The target is a cysteine methyltransferase from Micrococcales; the sequence shown may be only one of its domains.

Target sequence: MGMIDEVRAIVAAIPAGSVATYGEIGRILGISPRQAGRAVSLLDEDVPTWRVVYAHGAPGPCHDGKAGALLKAEGVPFRNSHVDMTKIHANQPNNGGGVSRFPLPR

Starting nanobody: EVQLVESGGGLVQPGGSLRLSCTASGMISRILMMGWYRQAPGNQRELAATIVNGGKTIYADSVKGRFTISRDKNTVYLQMNSLKPEDTAVYYCHLLIDGGTILLEQYWGQGTQVTVSS

This is the structural model for those sequences.
């Protein structure tokens, strides 16, 4: 199971009406946002790659530029051509656990 | 705080079976994926099996047909059949949740040893 399959699993898990950033995926997997972006670009159409956006809410280049329209159809809030990241992250998480301290493989 | 409680590891002969379980407790928001990673000595940790939101299951090629993952609410199970020495590893429960402000929050179990040896 390679890095692309791990990225596929995370992207498949993003629910409709939500987005994740390339940086967030990178943090989860211990890779750079650029590595995450490359992996997302290699995924098939059977996972919701349009739900992965740049840090400031710009939709990714997938689906021939139709990612923004797909996000709007799912109810994702926009400010002009960008996802309104402030509305997506409106609730404060009550997170006591954080990230596991068990070592990740290199 | 979220806690993951794992059970079911152990020593088994080749061809044998084990069933792992992991229960998430605490303040659990929407579960995005829940499953198992494994790390064999000298290797990088790899995804073995997971269930993503919506019910889709994803397996490593090396375990397809032998492992079955299932989930009941906050508990995930891994039925491991036809075990091989290559399945020897520490198996880590993995939880990914929607944390609200931080969409992707991950949690790890402490790991359970599975040893397949004659």
């Amino acid at each position: 199971m390679g890095m692309i399959d791990e990225v596929r699993a995370i992207v498949a898990a993003i629910p409709a009406g939500s987005v994740a950033t390339y940086g967030e995926i990178g943090r989860i997997l211990g890779i750079s946002p650029r590595q995450a972006g490359r992996a997302v670009s290699l995924l098939d159409e059977d996972v919701p790659t349009w739900r992965v956006v740049y840090a400031h809410g710009a939709p990714g280049p997938c689906h021939d530029g139709k990612a923004g329209a797909l996000l709007k159809a799912e109810g994702v809030p926009f400010r002009n051509s960008h996802v309104d990241m402030t509305k997506i992250h409106a609730n404060q998480p009550n997170n006591g656990g954080g990230v596991s301290r068990f070592p990740l493989p290199r | 705080e979220v806690q993951l409680v794992e059970s079911g590891g152990g020593l088994v002969q080749p061809g044998g079976s084990l069933r792992l379980s992991c229960t998430a407790s605490g303040m659990i928001s929407r579960i995005l994926m829940m499953g198992w990673y494994r790390q064999a000595p000298g290797n990088q940790r790899e995804l073995a099996a997971t269930i993503v939101n919506g019910g889709k299951t994803i397996y490593a090629d090396s375990v397809k047909g032998r492992f079955t993952i299932s989930r009941d609410k906050n508990t995930v199970y891994l039925q491991m059949n036809s075990l091989k020495p290559e399945d020897t590893a520490v198996y880590y429960c993995h939880l990914l949740i929607d944390g609200g402000t931080i969409l992707l929050e991950q949690y790890w179990g402490q790991g359970t040893q599975v040893t397949v040896s004659s």

Every structure and every outcome described here is computed by a model, and none has been measured.

## Trial 1: Gly100 to Leu

The starting nanobody is the current lead, and residues are counted straight along each chain. The replacement is Gly100 to Leu, in CDR3, where the glycine only grazes His89 of the target.

The variant is level with the current lead by the score, so the lead stands. Leu100 makes equally slight contact with the target's Gln92, Pro93 and Asn95. Nearby, the binder's Leu103 gains the target's Val19, while the binder's Met33 loses the target's Ile10. The larger side chain probably finds too little to rest against to matter.

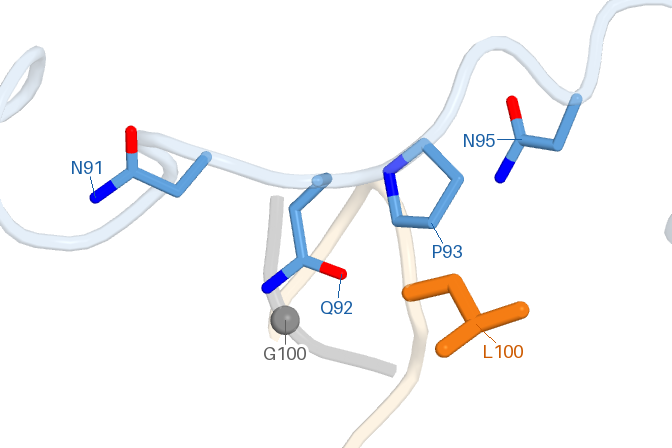
Gly100 to Leu, with the old side chain in gray, the new one in orange and the target's Asn91, Gln92, Pro93 and Asn95 in blue. Throughout, dashed lines are the polar contacts of just the one model drawn; the description keeps to bonds found in a majority of the models.

## Trial 2: Met33 to Ile and Thr101 to Gly

Met33, in CDR1, lies against Ala9 and Ile10 on a helix of the target. Thr101, in CDR3, has light contact with the target's His89 and Pro93. Here they become isoleucine and glycine.

The pair is far inferior by the score, and the lead is unchanged. The model finds no binding pose it trusts, so there are no new contacts to read. Glycine may leave the loop too flexible, but the two replacements cannot be told apart.

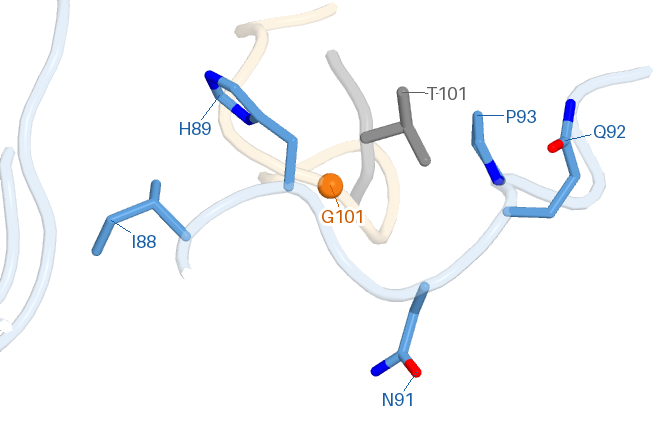
Thr101 to Gly, with the variant laid onto the earlier design's pose beside the target's Ile88, His89, Asn91, Gln92 and Pro93.

## Trial 3: Asn53 to Trp and Leu104 to Ile

Asn53, in CDR2, brushes the target's Ala12, Ala13 and Pro15. Leu104, in CDR3, is much more engaged, resting against Ala20, Glu24, Ile25 and Ile28 of the target. The replacements are tryptophan at 53 and isoleucine at 104.

This variant too is far inferior by the score, and the current lead is kept. Again no reliable pose emerges. A bulky tryptophan may crowd its surroundings, and isoleucine, though as greasy as leucine, has a different shape; either could be to blame.

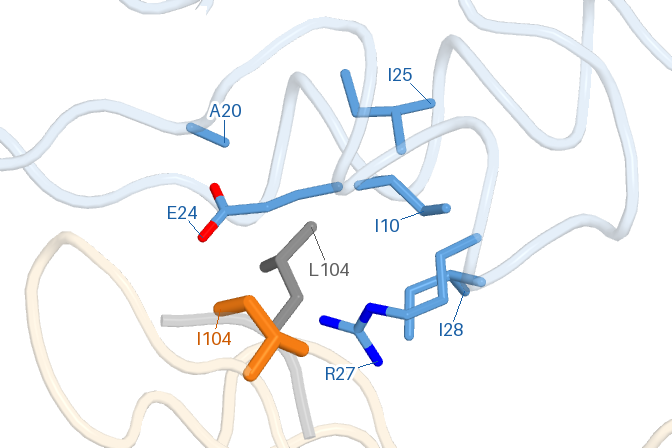
Leu104 to Ile, with the variant laid onto the earlier design's pose near the target's Ala20, Glu24, Ile25 and Ile28.

## Trial 4: Asp98 to Phe

Asp98 sits in CDR3 and makes only slight contact with Ser18, in a loop of the target. This trial replaces it with phenylalanine alone.

By the score, the variant is superior, and Phe98 is carried forward in the new current lead. The binder shifts in its modelled pose, and Phe98 now rests against the target's Pro15 and Ser18. In exchange, the binder's Leu32 gives up Pro15 and its Arg45 gives up the target's Pro105. The likely gain is the broad, greasy ring, which offers proline more surface than a small charged group does.

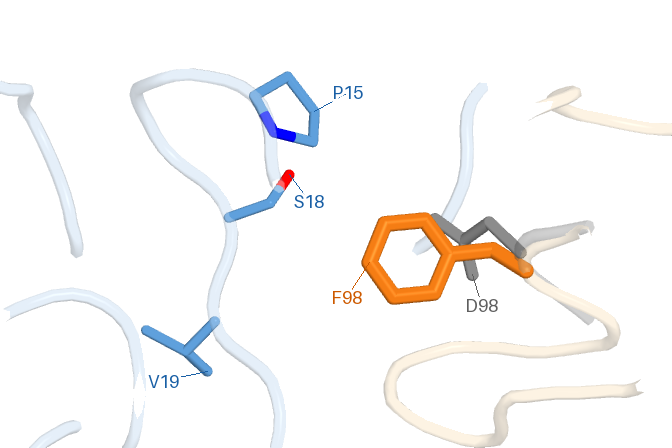
Asp98 to Phe, with the old binder laid onto the new pose and the target's Pro15, Ser18 and Val19 drawn.

## Trial 5: Asn53 to Leu and Leu104 to Asn

In the current lead, Asn53 touches the target's Ala13 and Pro15 lightly. Leu104 lies against Glu24 and Ile28, and its backbone hydrogen-bonds to Arg27 of the target. The replacements put leucine at 53 and asparagine at 104.

The result is far inferior by the score, and the lead stays. Leu53 does settle against the target's Pro15, and the binder's Lys56 gains a hydrogen bond to the backbone of Asp46. But Asn104 merely skims the target's Gln92, Val99 and Ser100, and the binder's Leu96 loses both Ile10 and Ile28. Polar asparagine is probably a poor substitute for leucine beside Ile28, though the trial does not isolate it.

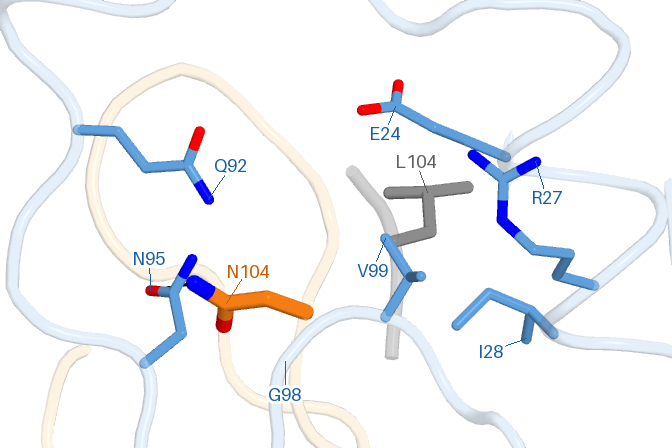
Leu104 to Asn, shown with the target's Glu24, Arg27, Ile28 and Gln92 among the residues drawn.

## Trial 6: Leu96 to Phe

Leu96, in CDR3, lies against two helix residues of the target, Ile10 and Ile28. The single replacement is phenylalanine.

It is far inferior by the score, so Leu96 remains in the current lead. The model offers no dependable pose. Phenylalanine is greasy too, so size is the likelier problem: the ring may be too large for the space leucine fills.

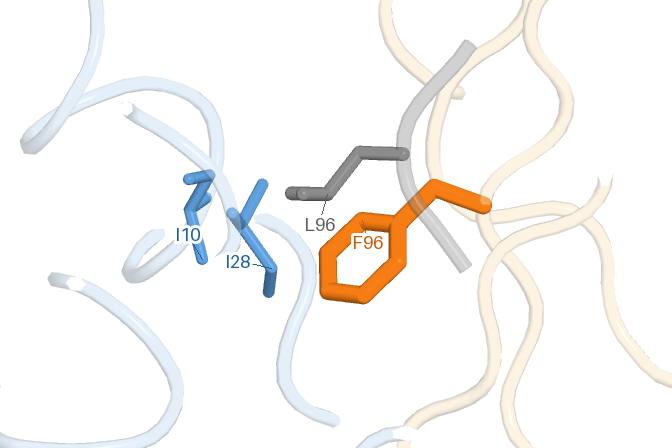
Leu96 to Phe beside the target's Ile10 and Ile28.

## Trial 7: Phe98 to Val and Gly99 to Tyr

Two neighbours in CDR3 change together. Phe98 rests against the target's Pro15 and Ser18, while Gly99 has no lasting contact with the target. They become valine and tyrosine.

The variant falls far below the current lead by the score, and neither replacement is kept. No trustworthy pose results. Valine offers less surface than phenylalanine, and tyrosine adds bulk where there was none; which matters more is unresolved.

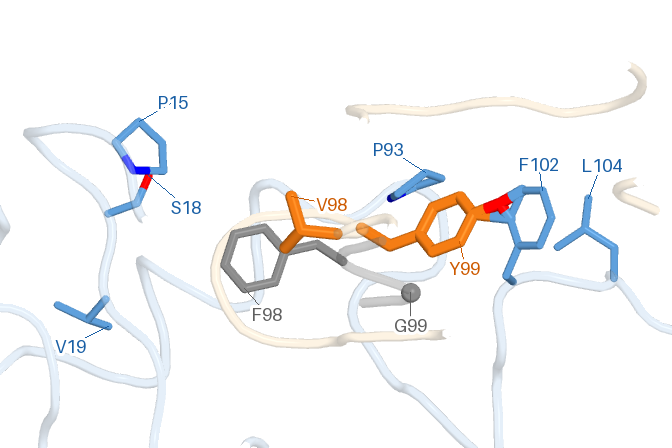
Phe98 to Val and Gly99 to Tyr, with the target's Pro15, Ser18, Val19 and Pro93 among the residues drawn.

## Trial 8: Lys56 to His and Leu103 to Asn

Lys56, in CDR2, brushes the target's Val47. Leu103, in CDR3, hydrogen-bonds through its backbone to the target's Glu24. Histidine and asparagine take their places.

By the score this is far inferior, and the lead is unchanged. The pose moves, His56 loses touch with the target, and Asn103 keeps only a faint contact with Glu24. The backbone bond to Glu24 passes to the binder's Leu104. Elsewhere, the binder's Tyr37 loses the target's Glu6 and its Val52 loses Ala13. Asparagine's polarity may suit position 103 badly, but the histidine changed with it.

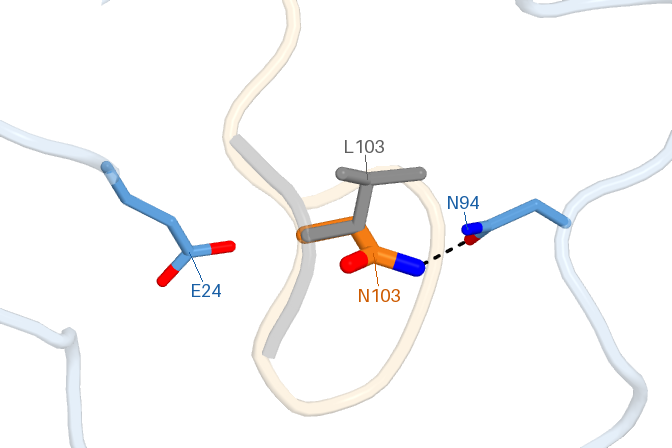
Leu103 to Asn, with the old binder laid onto the new pose and the target's Glu24 and Asn94 drawn.

## Trial 9: Leu32 to Pro and Phe98 to His

Leu32, in CDR1, has slight contact with the target's Ala13 and Pro15, and Phe98 still rests against Pro15 and Ser18. The replacements are proline at 32 and histidine at 98.

The pair is inferior by the score, though not drastically, and the lead holds. Pro32 lies against the target's Ala13, while His98 keeps Pro15 and hydrogen-bonds to Ser18. These local contacts look sound. The cost may lie in the shifted pose, where the binder's Leu104 loses Glu24 and its backbone bond to Arg27.

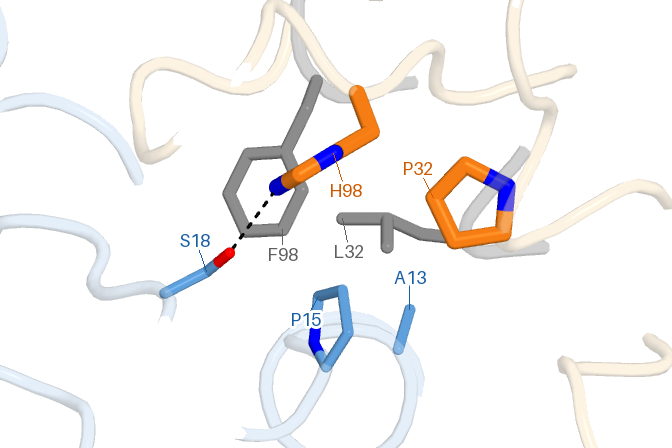
Phe98 to His and Leu32 to Pro, with the old binder laid onto the new pose near the target's Ala13, Pro15 and Ser18.

## Trial 10: Leu96 to Val

Leu96 is replaced again, this time by valine. In the current lead it lies against the target's Ile10 and Ile28.

The variant is inferior by the score, and leucine stays. Val96 still reaches Ile28 but not Ile10. The pose shifts, the binder's Val52 loses the target's Ala13, and Leu104 loses its backbone bond to Arg27. Valine is probably too small to fill the space between the two isoleucines.

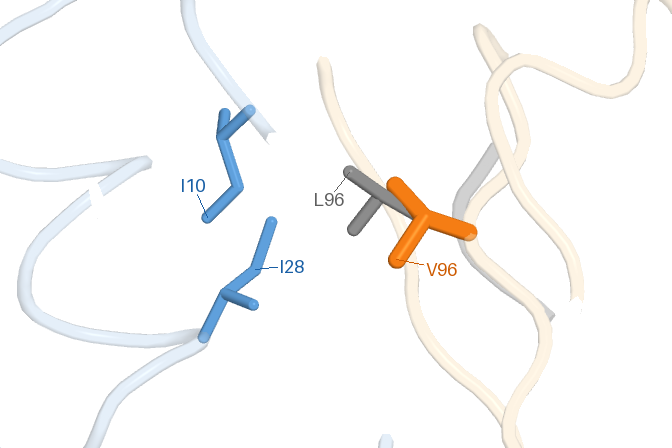
Leu96 to Val beside the target's Ile10 and Ile28.

## Trial 11: Gly99 to Ile and Glu105 to Leu

Gly99 has no lasting contact with the target, and Glu105, also in CDR3, only grazes Ile28. They become isoleucine and leucine.

The double replacement is far inferior by the score, and the current lead continues. The model settles on no pose, and the slight contacts lost do not explain so large a drop. One possibility is that bulk at 99 disturbs the loop, but the change at 105 confounds this.

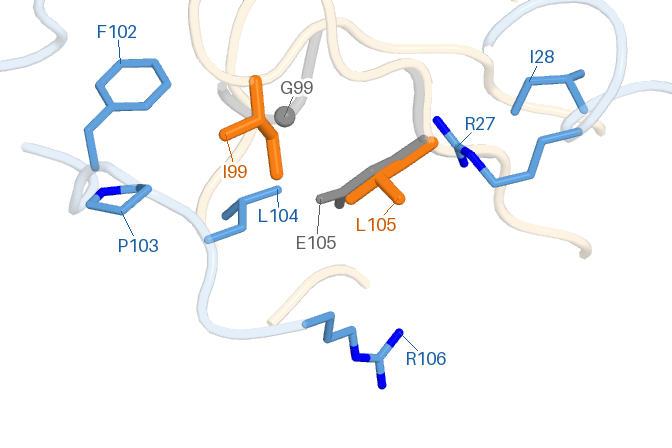
Gly99 to Ile and Glu105 to Leu, with the variant laid onto the earlier design's pose near the target's Arg27, Ile28 and Arg106.

## Trial 12: Tyr59 to Gly and Phe98 to Gln

Tyr59, in CDR2, brushes the target's Met1. Phe98 rests against Pro15 and Ser18. The replacements are glycine and glutamine.

This variant is superior by the score, and both replacements enter the new current lead. Gly59 touches nothing on the target. In a shifted pose, Gln98 hydrogen-bonds to the target's Ser18 and lies against Gln92. A polar side chain plausibly suits these polar neighbours, although the share owed to Gly59 is unknown.

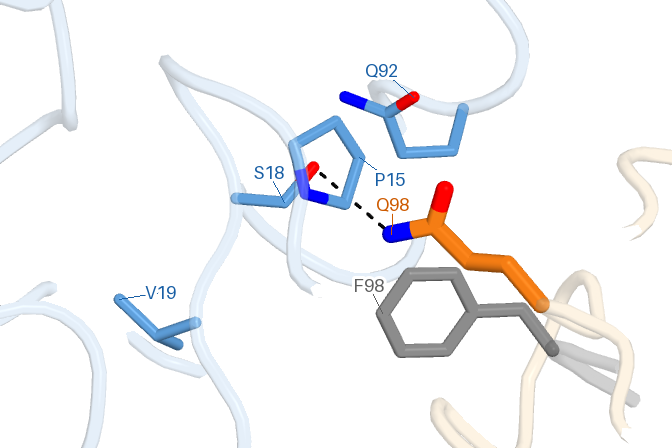
Phe98 to Gln, with the target's Pro15, Ser18, Val19 and Gln92.

## Trial 13: Gly59 to Leu and Leu104 to Val

Gly59 makes no target contact. Leu104 lies against Ala20, Glu24 and Ile28, with its backbone bonded to Arg27. Leucine now goes in at 59 and valine at 104.

The outcome is far inferior by the score, and the lead is retained. No pose can be relied on. Valine may be too short to replace leucine at 104, but the new leucine at 59 could also contribute.

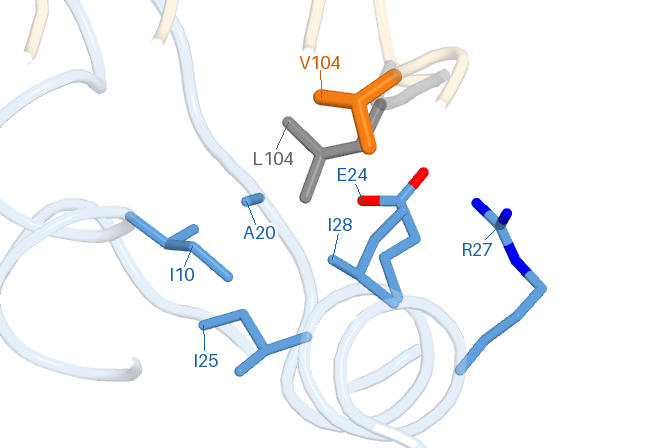
Leu104 to Val, with the variant laid onto the earlier design's pose near the target's Ala20, Glu24, Arg27 and Ile28.

## Trial 14: Val52 to Gln

Val52, in CDR2, lies against Ala9 and Ala13 on the target. Glutamine replaces it, with no other change.

The variant is far inferior by the score, so Val52 stays. Gln52 hydrogen-bonds to the backbone of the target's Ala9, but the pose shifts and much else goes: Tyr37 loses Glu6, Lys56 loses its salt bridge with Asp46, and Ile58 loses Arg8. A long polar side chain is probably ill suited to this greasy alanine surface, and one hydrogen bond does not make up for it.

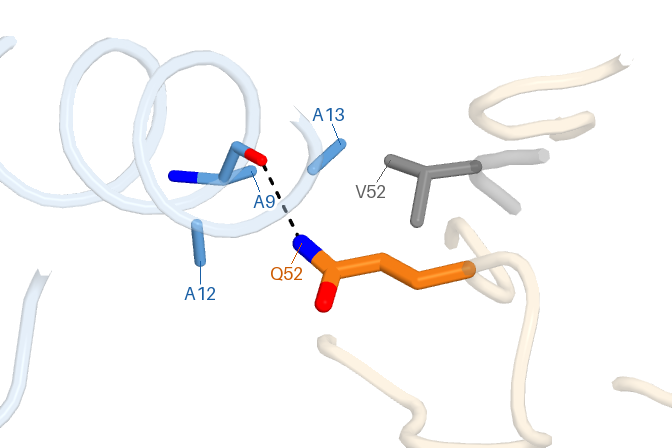
Val52 to Gln beside the target's Ala9, Ala12 and Ala13.

## Trial 15: Met33 to Leu

Met33 lies against the target's Ala9. Leucine replaces it alone.

The variant is superior by the score, and Leu33 joins the current lead. It keeps the contact with Ala9, while the binder's Val52 gains the target's Ala12. Leucine is also greasy but more compact, which may let the alanine surface be covered more closely.

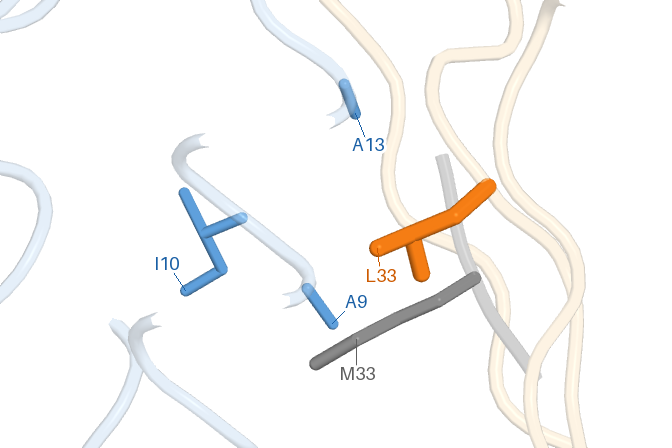
Met33 to Leu, with the target's Ala9, Ile10 and Ala13.

## Trial 16: Gly26 to Asp and Ile102 to Leu

Gly26, in CDR1, has no lasting contact with the target. Ile102, in CDR3, lies against Val19, Met85 and Ile88. They become aspartate and leucine.

The pair is superior by the score, and both replacements are carried forward. Asp26 still touches nothing, and Leu102 only skims the target's Glu24 and Arg27. In the shifted pose, the binder's Arg30 trades Pro15 for Pro93, which Gln98 also reaches. The contacts at the changed positions do not account for the gain; the new pose may.

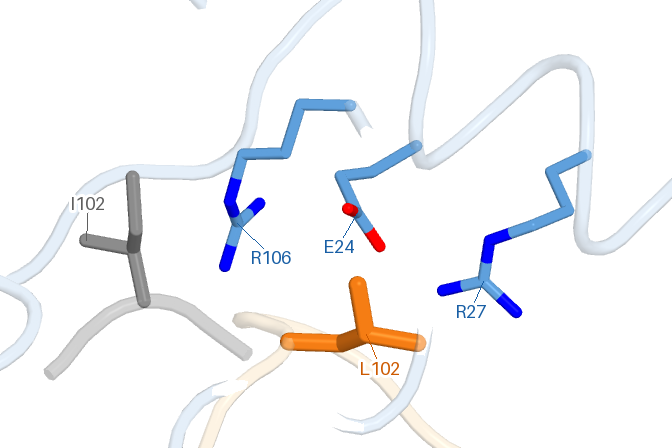
Ile102 to Leu, with the old binder laid onto the new pose and the target's Glu24, Arg27 and Arg106 drawn.

## The final design

The variant from Trial 16 is the best overall, far superior to the starting nanobody by the score. It carries Asp26, Leu33, Gly59, Gln98 and Leu102.

Final nanobody: EVQLVESGGGLVQPGGSLRLSCTASDMISRILLMGWYRQAPGNQRELAATIVNGGKTIGADSVKGRFTISRDKNTVYLQMNSLKPEDTAVYYCHLLIQGGTLLLEQYWGQGTQVTVSS

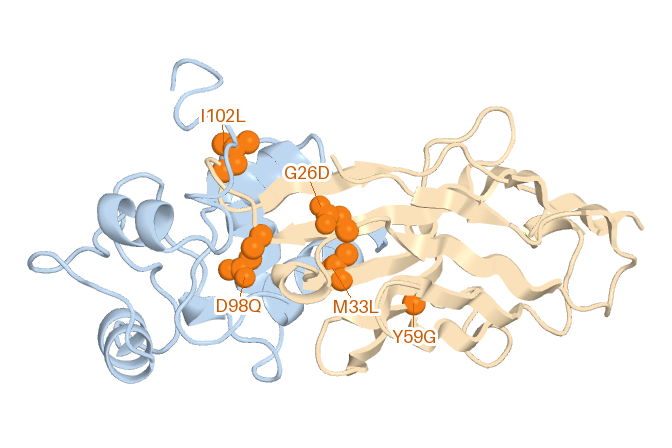
The whole final complex, with the target in pale blue, the binder in pale orange and the side chains that differ from the start as orange spheres.

## What this target wants from a binder

The predictions favor a greasy core facing the target's helices. Position 96 wants leucine: alone, phenylalanine and valine both fare worse between Ile10 and Ile28. Position 52 wants a small greasy side chain such as valine against Ala9, Ala12 and Ala13, and glutamine is best avoided. Leucine suits position 33 better than methionine.

Leucine also looks right at 104, beside Ala20, Glu24, Ile25 and Ile28. Isoleucine, asparagine and valine all fail there, but each came with a second replacement. The same doubt covers asparagine at 103.

Around this core, polar contacts appear useful: in the final model, Tyr37 hydrogen-bonds to Glu6 and Lys56 forms a salt bridge with Asp46. Position 98 is more adaptable. Phenylalanine improves on aspartate, and glutamine does better still, though only alongside Gly59. Bulk at Gly99 is a risk, since both variants carrying it fail, again with partners. Leucine at 100 neither helps nor harms.